# Nanobody recognition of a PF0864-like domain

The target was the transcriptional regulatory protein PF0864-like C-terminal domain-containing protein from Bacteroidota.

Target sequence: MPIKSYLAHAVTGKKEELKNALLRLPQCEVVLAENQDIIALVTDTVNEDEEDLLKEKIETIPSLKLLSLVSGFQTPQN

Starting nanobody, numbered sequentially along the chain: EVQLVESGGGVVQPGGSLRLSCAASGFTSRIRPMYWYRQAAGIERELIASIATLGPPKYVDSVKGRFTISRDNSENTMYLQMNSLRAEDTGLYYCAKSKSNYVSPEFVPPGLVYWGQGTLVTVSS

Predicted starting complex, target first:
């Protein structure tokens, strides 16, 4: 069950539109950075096939400029 | 039915340690942010620590360096390691889980949350 993290870069001036589109996806957790056109995004899906479908759906959002996978997001247990 | 159950509270001397647990069950999402609150007698419930999938854990200044929040998403369990406990840490400790998939970048109380029942921590000599 993959949990993945991305940086979603908004088309200039369309950060709010991108935020709202991502918030409609219940598999997503949306984190805004203030005063930037970047949204941090976490996805939670049941398998890699569902993750691939979700990623494809996100990539069709018109207000999205670029979606970049981020490594090292996992919260380690100590 | 969704449920949050705290455990690990008890009576401890100043300078002691306790580890609180919050078991989450019945939730369909593993990635919503989770929180610890505490409530001393006669005071409103206070947010003391937060953890989300992204970014570092966050804390109120009065517990920084003494308390550590952690989370195991595969077991749907959150923890609070409390070290160097003081009398003013006495109170009822609540687990909370966000109802929203929006995460503020700042350490602020979330909007709507699910609440646990609380576990009592008493620090007295």

None of these binders was made or assayed, so all structures and binding effects are predictions.

## The CDR1 and CDR3 contacts

Step 1 introduced S29->R + Y102->L into the binder, and the variant was predicted to bind more tightly. The starting nanobody could not be placed reliably on the target, but this one could. In CDR1, R29 lay against target Q27 and hydrogen-bonded to the backbone of target D44. In CDR3, L102 met target L23 and L32, a natural setting for an aliphatic side chain. Either substitution may have driven the gain, and both entered the working design.

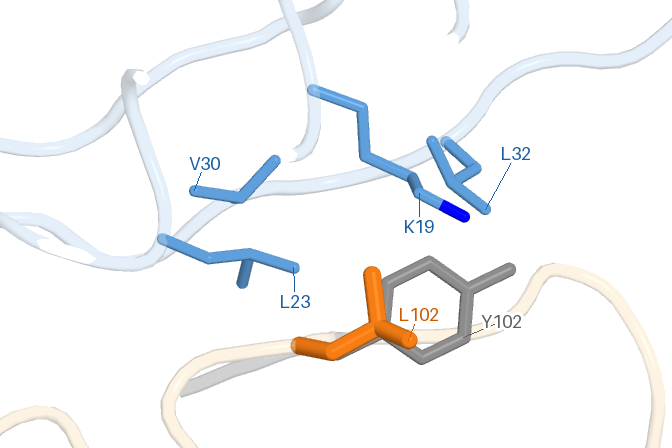
Y102->L, with the old side chain in gray, the new one in orange and target K19, L23, V30 and L32 in blue. The close-ups each come from a single predicted structure, whose polar contacts are dashed; the text counts only contacts that most of the models share.

Step 2, R29->Y + I31->D + R32->V, was computed to be strongly unfavorable and was discarded. Binder I31 had rested on target E29, V42 and D44, while both arginines had hydrogen-bonded to the target backbone. Removing two positive charges and adding a negative one beside acidic residues plausibly explained why no dependable binding mode remained.

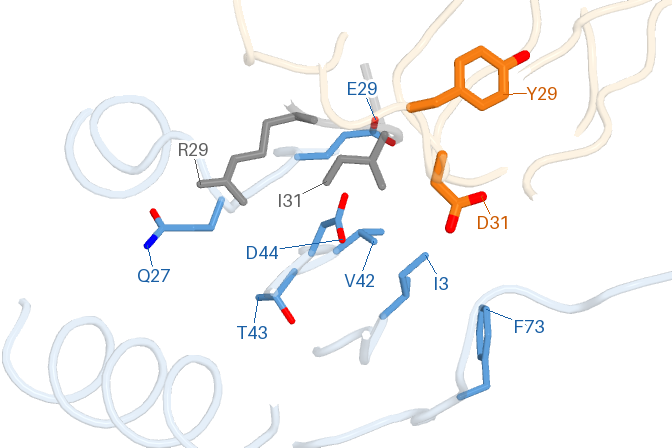
I31->D and R29->Y, overlaid on the earlier pose near target Q27, E29, V42 and D44.

With I31->T + L54->N + L102->I, the step 3 variant was predicted to bind much more weakly and was dropped. Its placement became uncertain. Binder I31 and L54 had both covered target V42, and polar replacements probably suited that surface poorly, although the altered branching at binder position 102 could also have contributed.

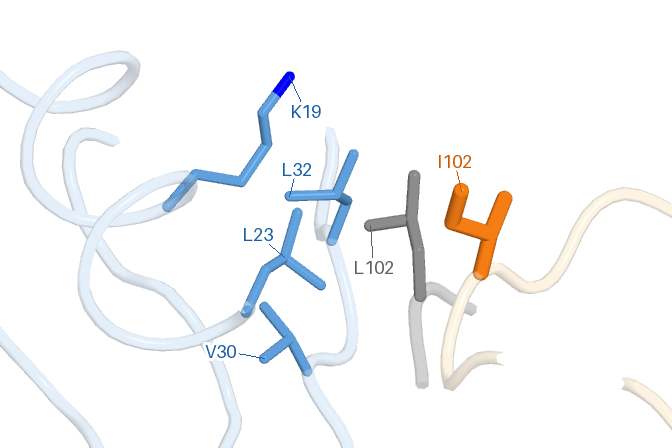
L102->I, overlaid on the earlier pose near target K19, L23, V30 and L32.

## CDR2 and the target's strands

Step 4 made the single substitution T53->V, which was computed to be highly unfavorable and was not retained. Binder T53 had touched target V42 and hydrogen-bonded to target E29. Valine has a similar shape but no hydroxyl, so losing that bond may have been why the complex became ill defined.

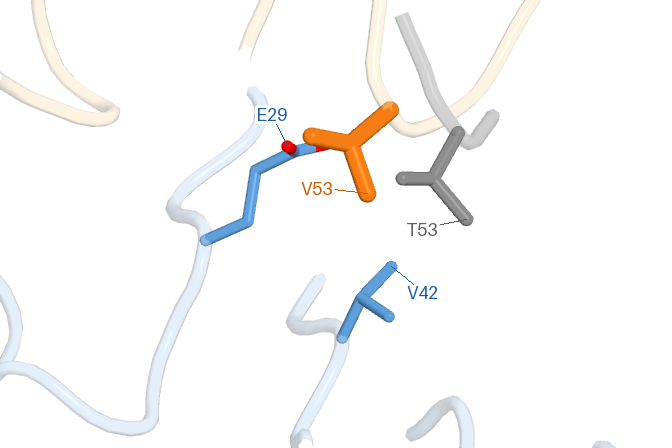
T53->V, overlaid on the earlier pose beside target E29 and V42.

In step 5, G55->L left predicted binding essentially unchanged. Glycine had made no lasting contact, whereas leucine reached target V31. This added hydrophobic contact brought no evident benefit by itself, and the working design kept G55.

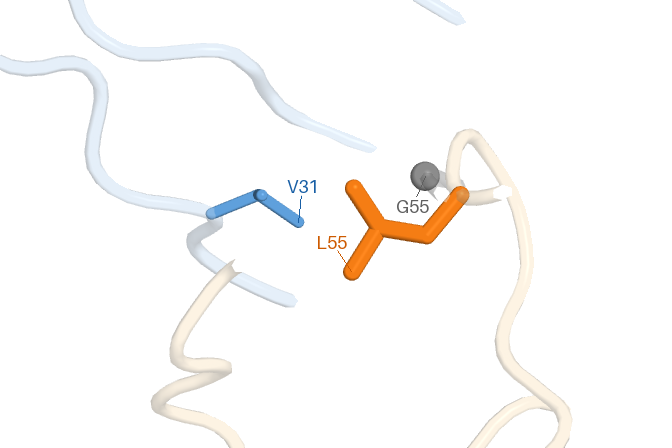
G55->L beside target V31.

Step 6 combined I31->L + T53->V + G55->L, giving a variant that was predicted to bind much more tightly and became the working design. Binder L31 stayed against target E29 and D44 but exchanged V42 for I3. Binder V53 lay on target E29 and V42, and L55 on target V31. Nearby, binder R32 gained a salt bridge to target E29, and binder R29 reached target P26. A close approach of like charges, binder E106 and target E34, disappeared, as did a backbone hydrogen bond from binder R30 to target D44.

Alone, V53 had been computed to be harmful and L55 neutral, so the gain apparently depended on L31 or on the combination. One possibility was that the new salt bridge gave target E29 a partner in place of the threonine hydroxyl.

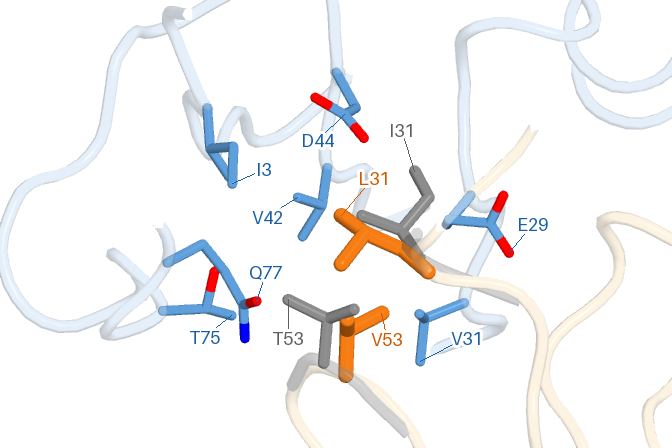
I31->L and T53->V among target residues including I3, E29, V42 and D44.

## The strand around target E29 and V30

R32->D + N101->W, in step 7, was computed to be very unfavorable and was rejected. No reliable complex emerged. Aspartate put a negative charge where binder R32 had paired with target E29. Binder N101 had hydrogen-bonded to the backbones of target L23, L25 and C28 while its main chain paired with target V30, an arrangement that a bulky indole was unlikely to reproduce.

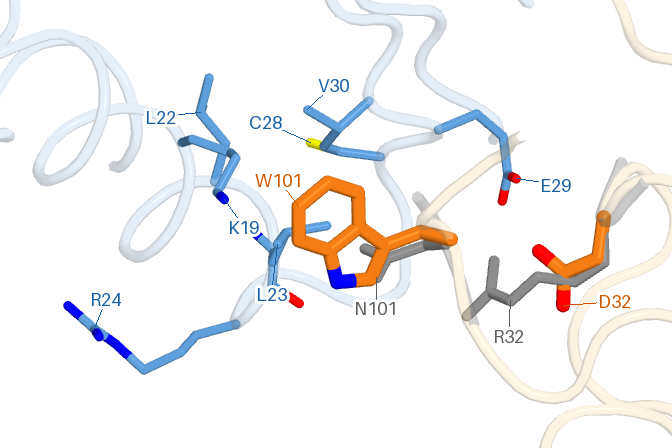
N101->W and R32->D, overlaid on the earlier pose near target L23, C28, E29 and V30.

Step 8 restored three starting residues through V53->T + L55->G + L102->Y, and the result was predicted to bind far more weakly. The outgoing side chains had together covered target L23, E29, V31, L32 and V42, and without them the binder found no convincing position. Disrupted nonpolar packing was a likely cause, though no single reversion could be blamed. The working design stood.

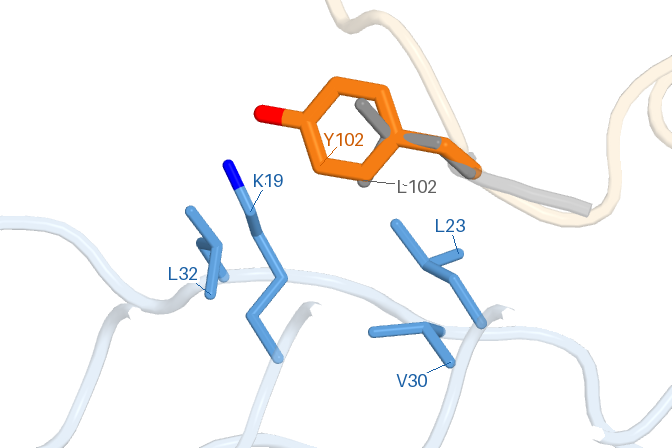
L102->Y with target K19, L23, V30 and L32.

The step 9 pair, R30->I + N101->E, was computed to be strongly unfavorable and was set aside. The binder adopted a different pose. Its R30 salt bridge to target D44 was gone, and I30 instead made a backbone hydrogen bond to target E29. Binder E101 touched target V31 and paired with the backbone of L32, contacts that seemingly could not replace the asparagine's network.

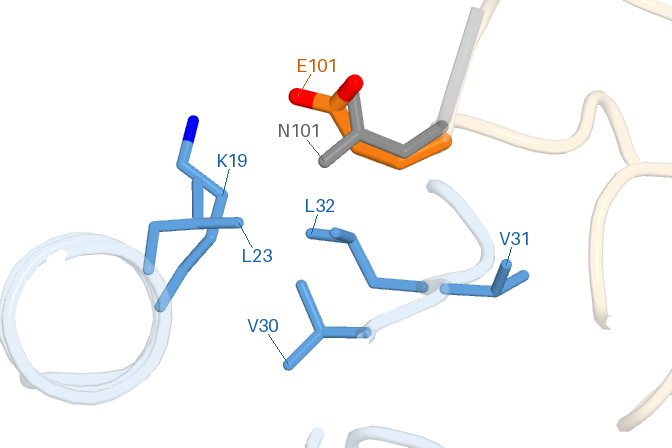
N101->E near target L23, V30, V31 and L32, with the old binder overlaid on the new pose.

Step 10 changed only N101->T. This variant was predicted to bind much more weakly and was not kept. Although threonine is small and polar, the binding mode was no longer well defined. The asparagine amide reaches farther and can donate and accept hydrogen bonds through separate atoms, which suggested that the target backbone required this geometry as well as polarity.

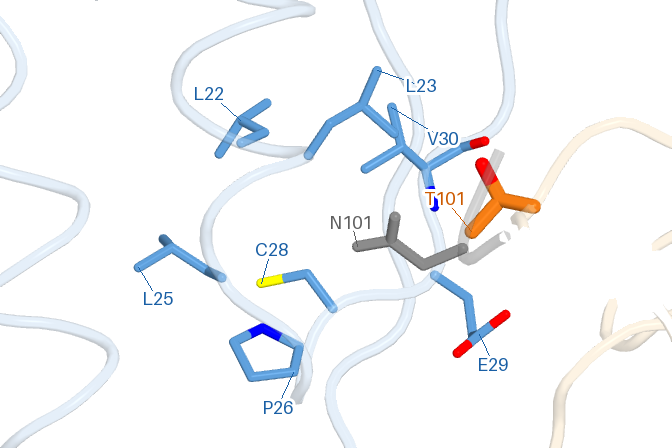
N101->T, overlaid on the earlier pose near target L23, L25, C28 and V30.

In step 11, R32->V + N101->K was computed to be highly unfavorable, leaving the working design as it was. The variant could not be positioned with confidence. Valine could not form the salt bridge to target E29, and lysine, despite supplying a positive charge, was probably a poor fit for the asparagine's site.

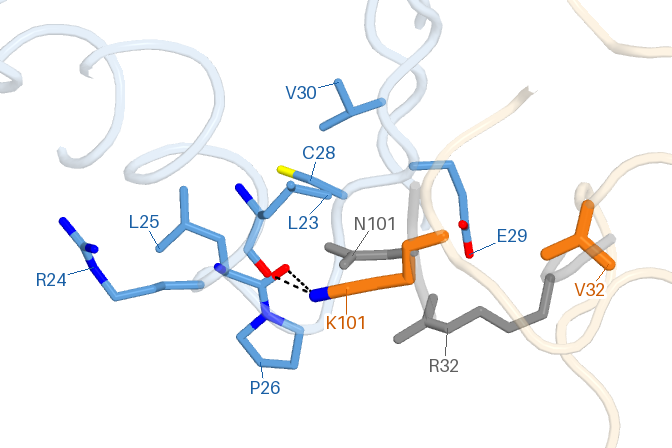
N101->K and R32->V near target L23, P26, C28 and E29.

## The base of CDR3

Step 12 introduced L112->E, which was computed to be favorable and joined the working design. Neither residue made a persistent contact with the target, so direct contacts did not explain the result. Elsewhere in the loop, binder V103 gained a main-chain hydrogen bond with target L32, perhaps reflecting an indirect effect on the shape of CDR3.

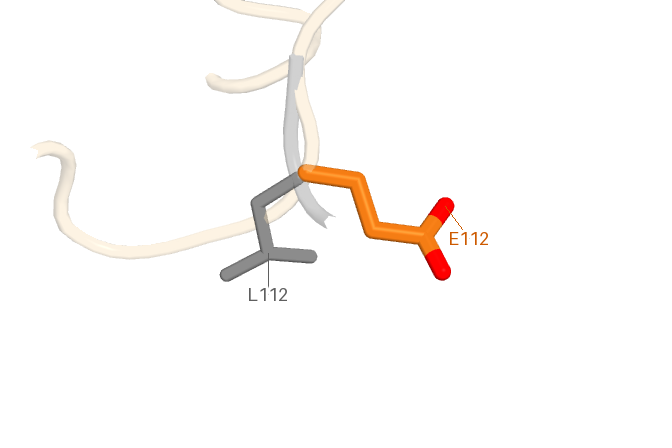
L112->E, with no target residue near enough to be shown.

## Packing around target V31 and V42

After L31->I + L55->G in step 13, the binder was predicted to bind far more weakly, and both leucines were retained. Glycine gave up the contact with target V31. Binder I31 added target V42 to its neighbors, and a few contacts formed elsewhere, but binder R32 and V53 no longer packed against target E29, nor binder R30 against target D44. As in step 4, V53 fared poorly alongside I31 and G55, supporting the inference that these positions worked together.

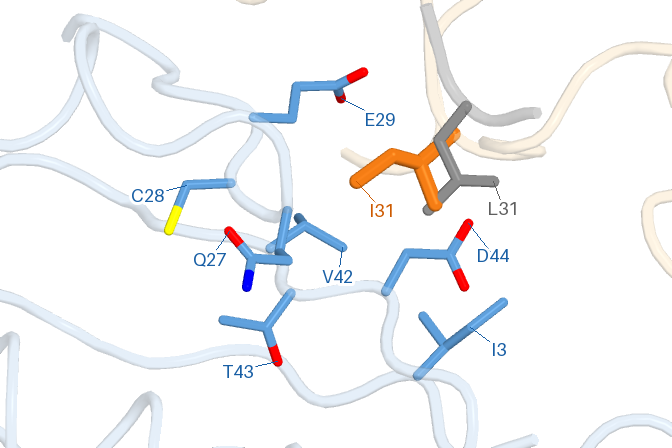
L31->I among target residues including I3, E29, V42 and D44.

## CDR3 along the target backbone

Step 14, R29->W + N101->S + P105->M, was computed to be very unfavorable and was discarded. The binder shifted, bringing its T28 and R30 against target F73 and breaking the salt bridge to target D44. Binder W29 found no steady partner, and M105 touched target V31 where proline had touched L32. Binder S101 preserved the main-chain pairing with target V30 but lost the bonds to L23, L25 and C28, possibly because serine was too short.

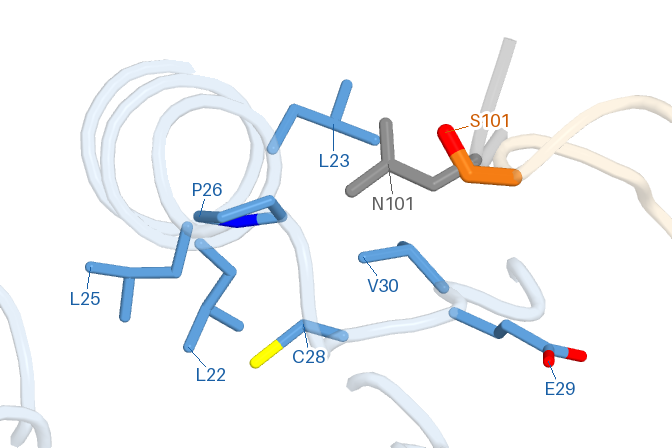
N101->S near target L23, L25, C28 and V30.

The variant from step 15, N101->R + P105->M, was predicted to bind much more weakly and was not carried forward. It had no trustworthy placement. Arginine was probably too long for the asparagine's site, while replacing proline may have loosened CDR3 where it met target L32.

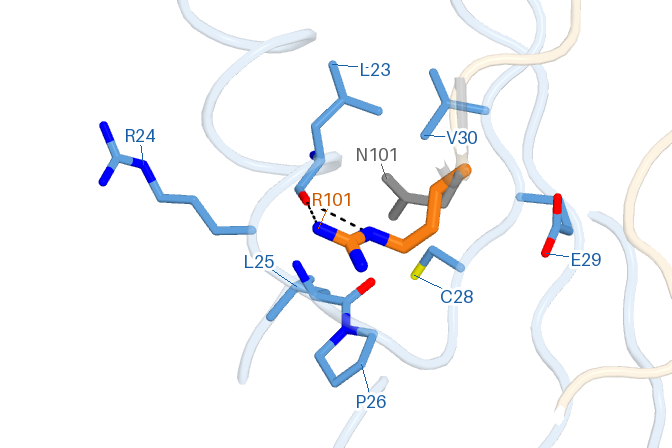
N101->R near target L23, L25, C28 and E29.

Step 16 applied N101->I + L102->V + V103->I, a set computed to be strongly unfavorable, so the working design was unchanged. Again the complex was poorly defined. Isoleucine at binder position 101 offered no side-chain hydrogen bonds, and its altered neighbors may also have fitted less well against target L23, V31 and L32.

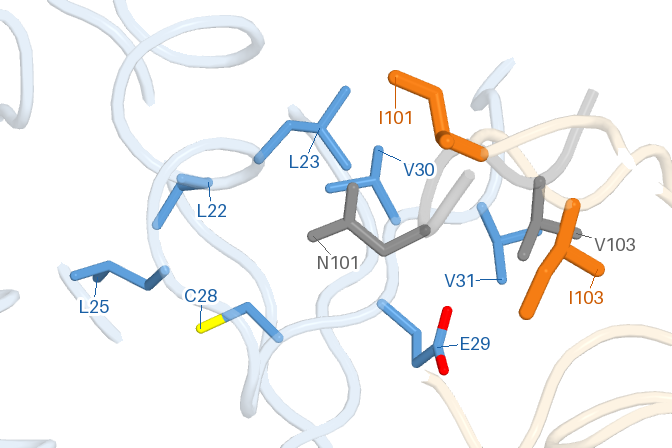
N101->I and V103->I near target L23, C28, V30 and V31.

## The whole interface

The best design was the one reached in step 12, carrying S29->R + I31->L + T53->V + G55->L + Y102->L + L112->E. It had a confidently modelled interface and was predicted to bind far more tightly than the starting nanobody.

Final sequence: EVQLVESGGGVVQPGGSLRLSCAASGFTRRLRPMYWYRQAAGIERELIASIAVLLPPKYVDSVKGRFTISRDNSENTMYLQMNSLRAEDTGLYYCAKSKSNLVSPEFVPPGEVYWGQGTLVTVSS

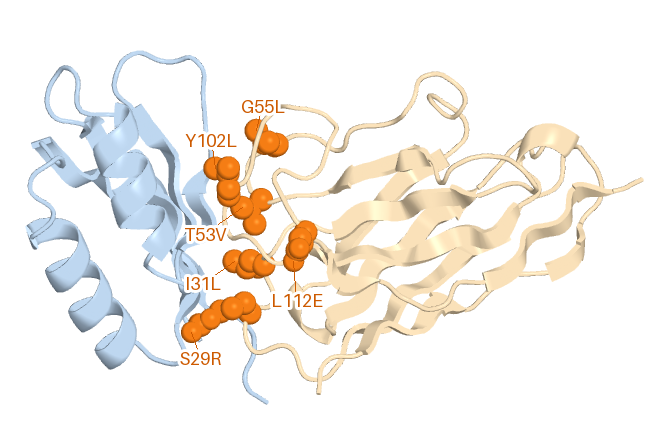
The final complex, with the target in pale blue, the binder in pale orange and the side chains that differ from the start as orange spheres.

In CDR3, the predictions favored asparagine at binder position 101, bonded to the backbone of target L23, L25 and C28. Every variant lacking it was computed to be much worse, although only threonine was tried alone. Beside it, the preferred binder had aliphatic L102 against target L23 and L32, V103 paired with the backbone of target V30 and L32, and P105 on target L32. Glutamate was favored over leucine at binder position 112, outside the contact surface.

In CDR1, the predictions favored arginines: binder R29 against target P26 and Q27, with binder R30 and R32 forming salt bridges to target D44 and E29, respectively. They also favored binder L31, V53, L54 and L55 as a nonpolar group over target I3, V31 and V42, best judged in combination. They disfavored variants that replaced binder N101, removed the CDR1 arginines, put acidic or polar residues into the nonpolar group, or carried V53 with neither L31 nor L55.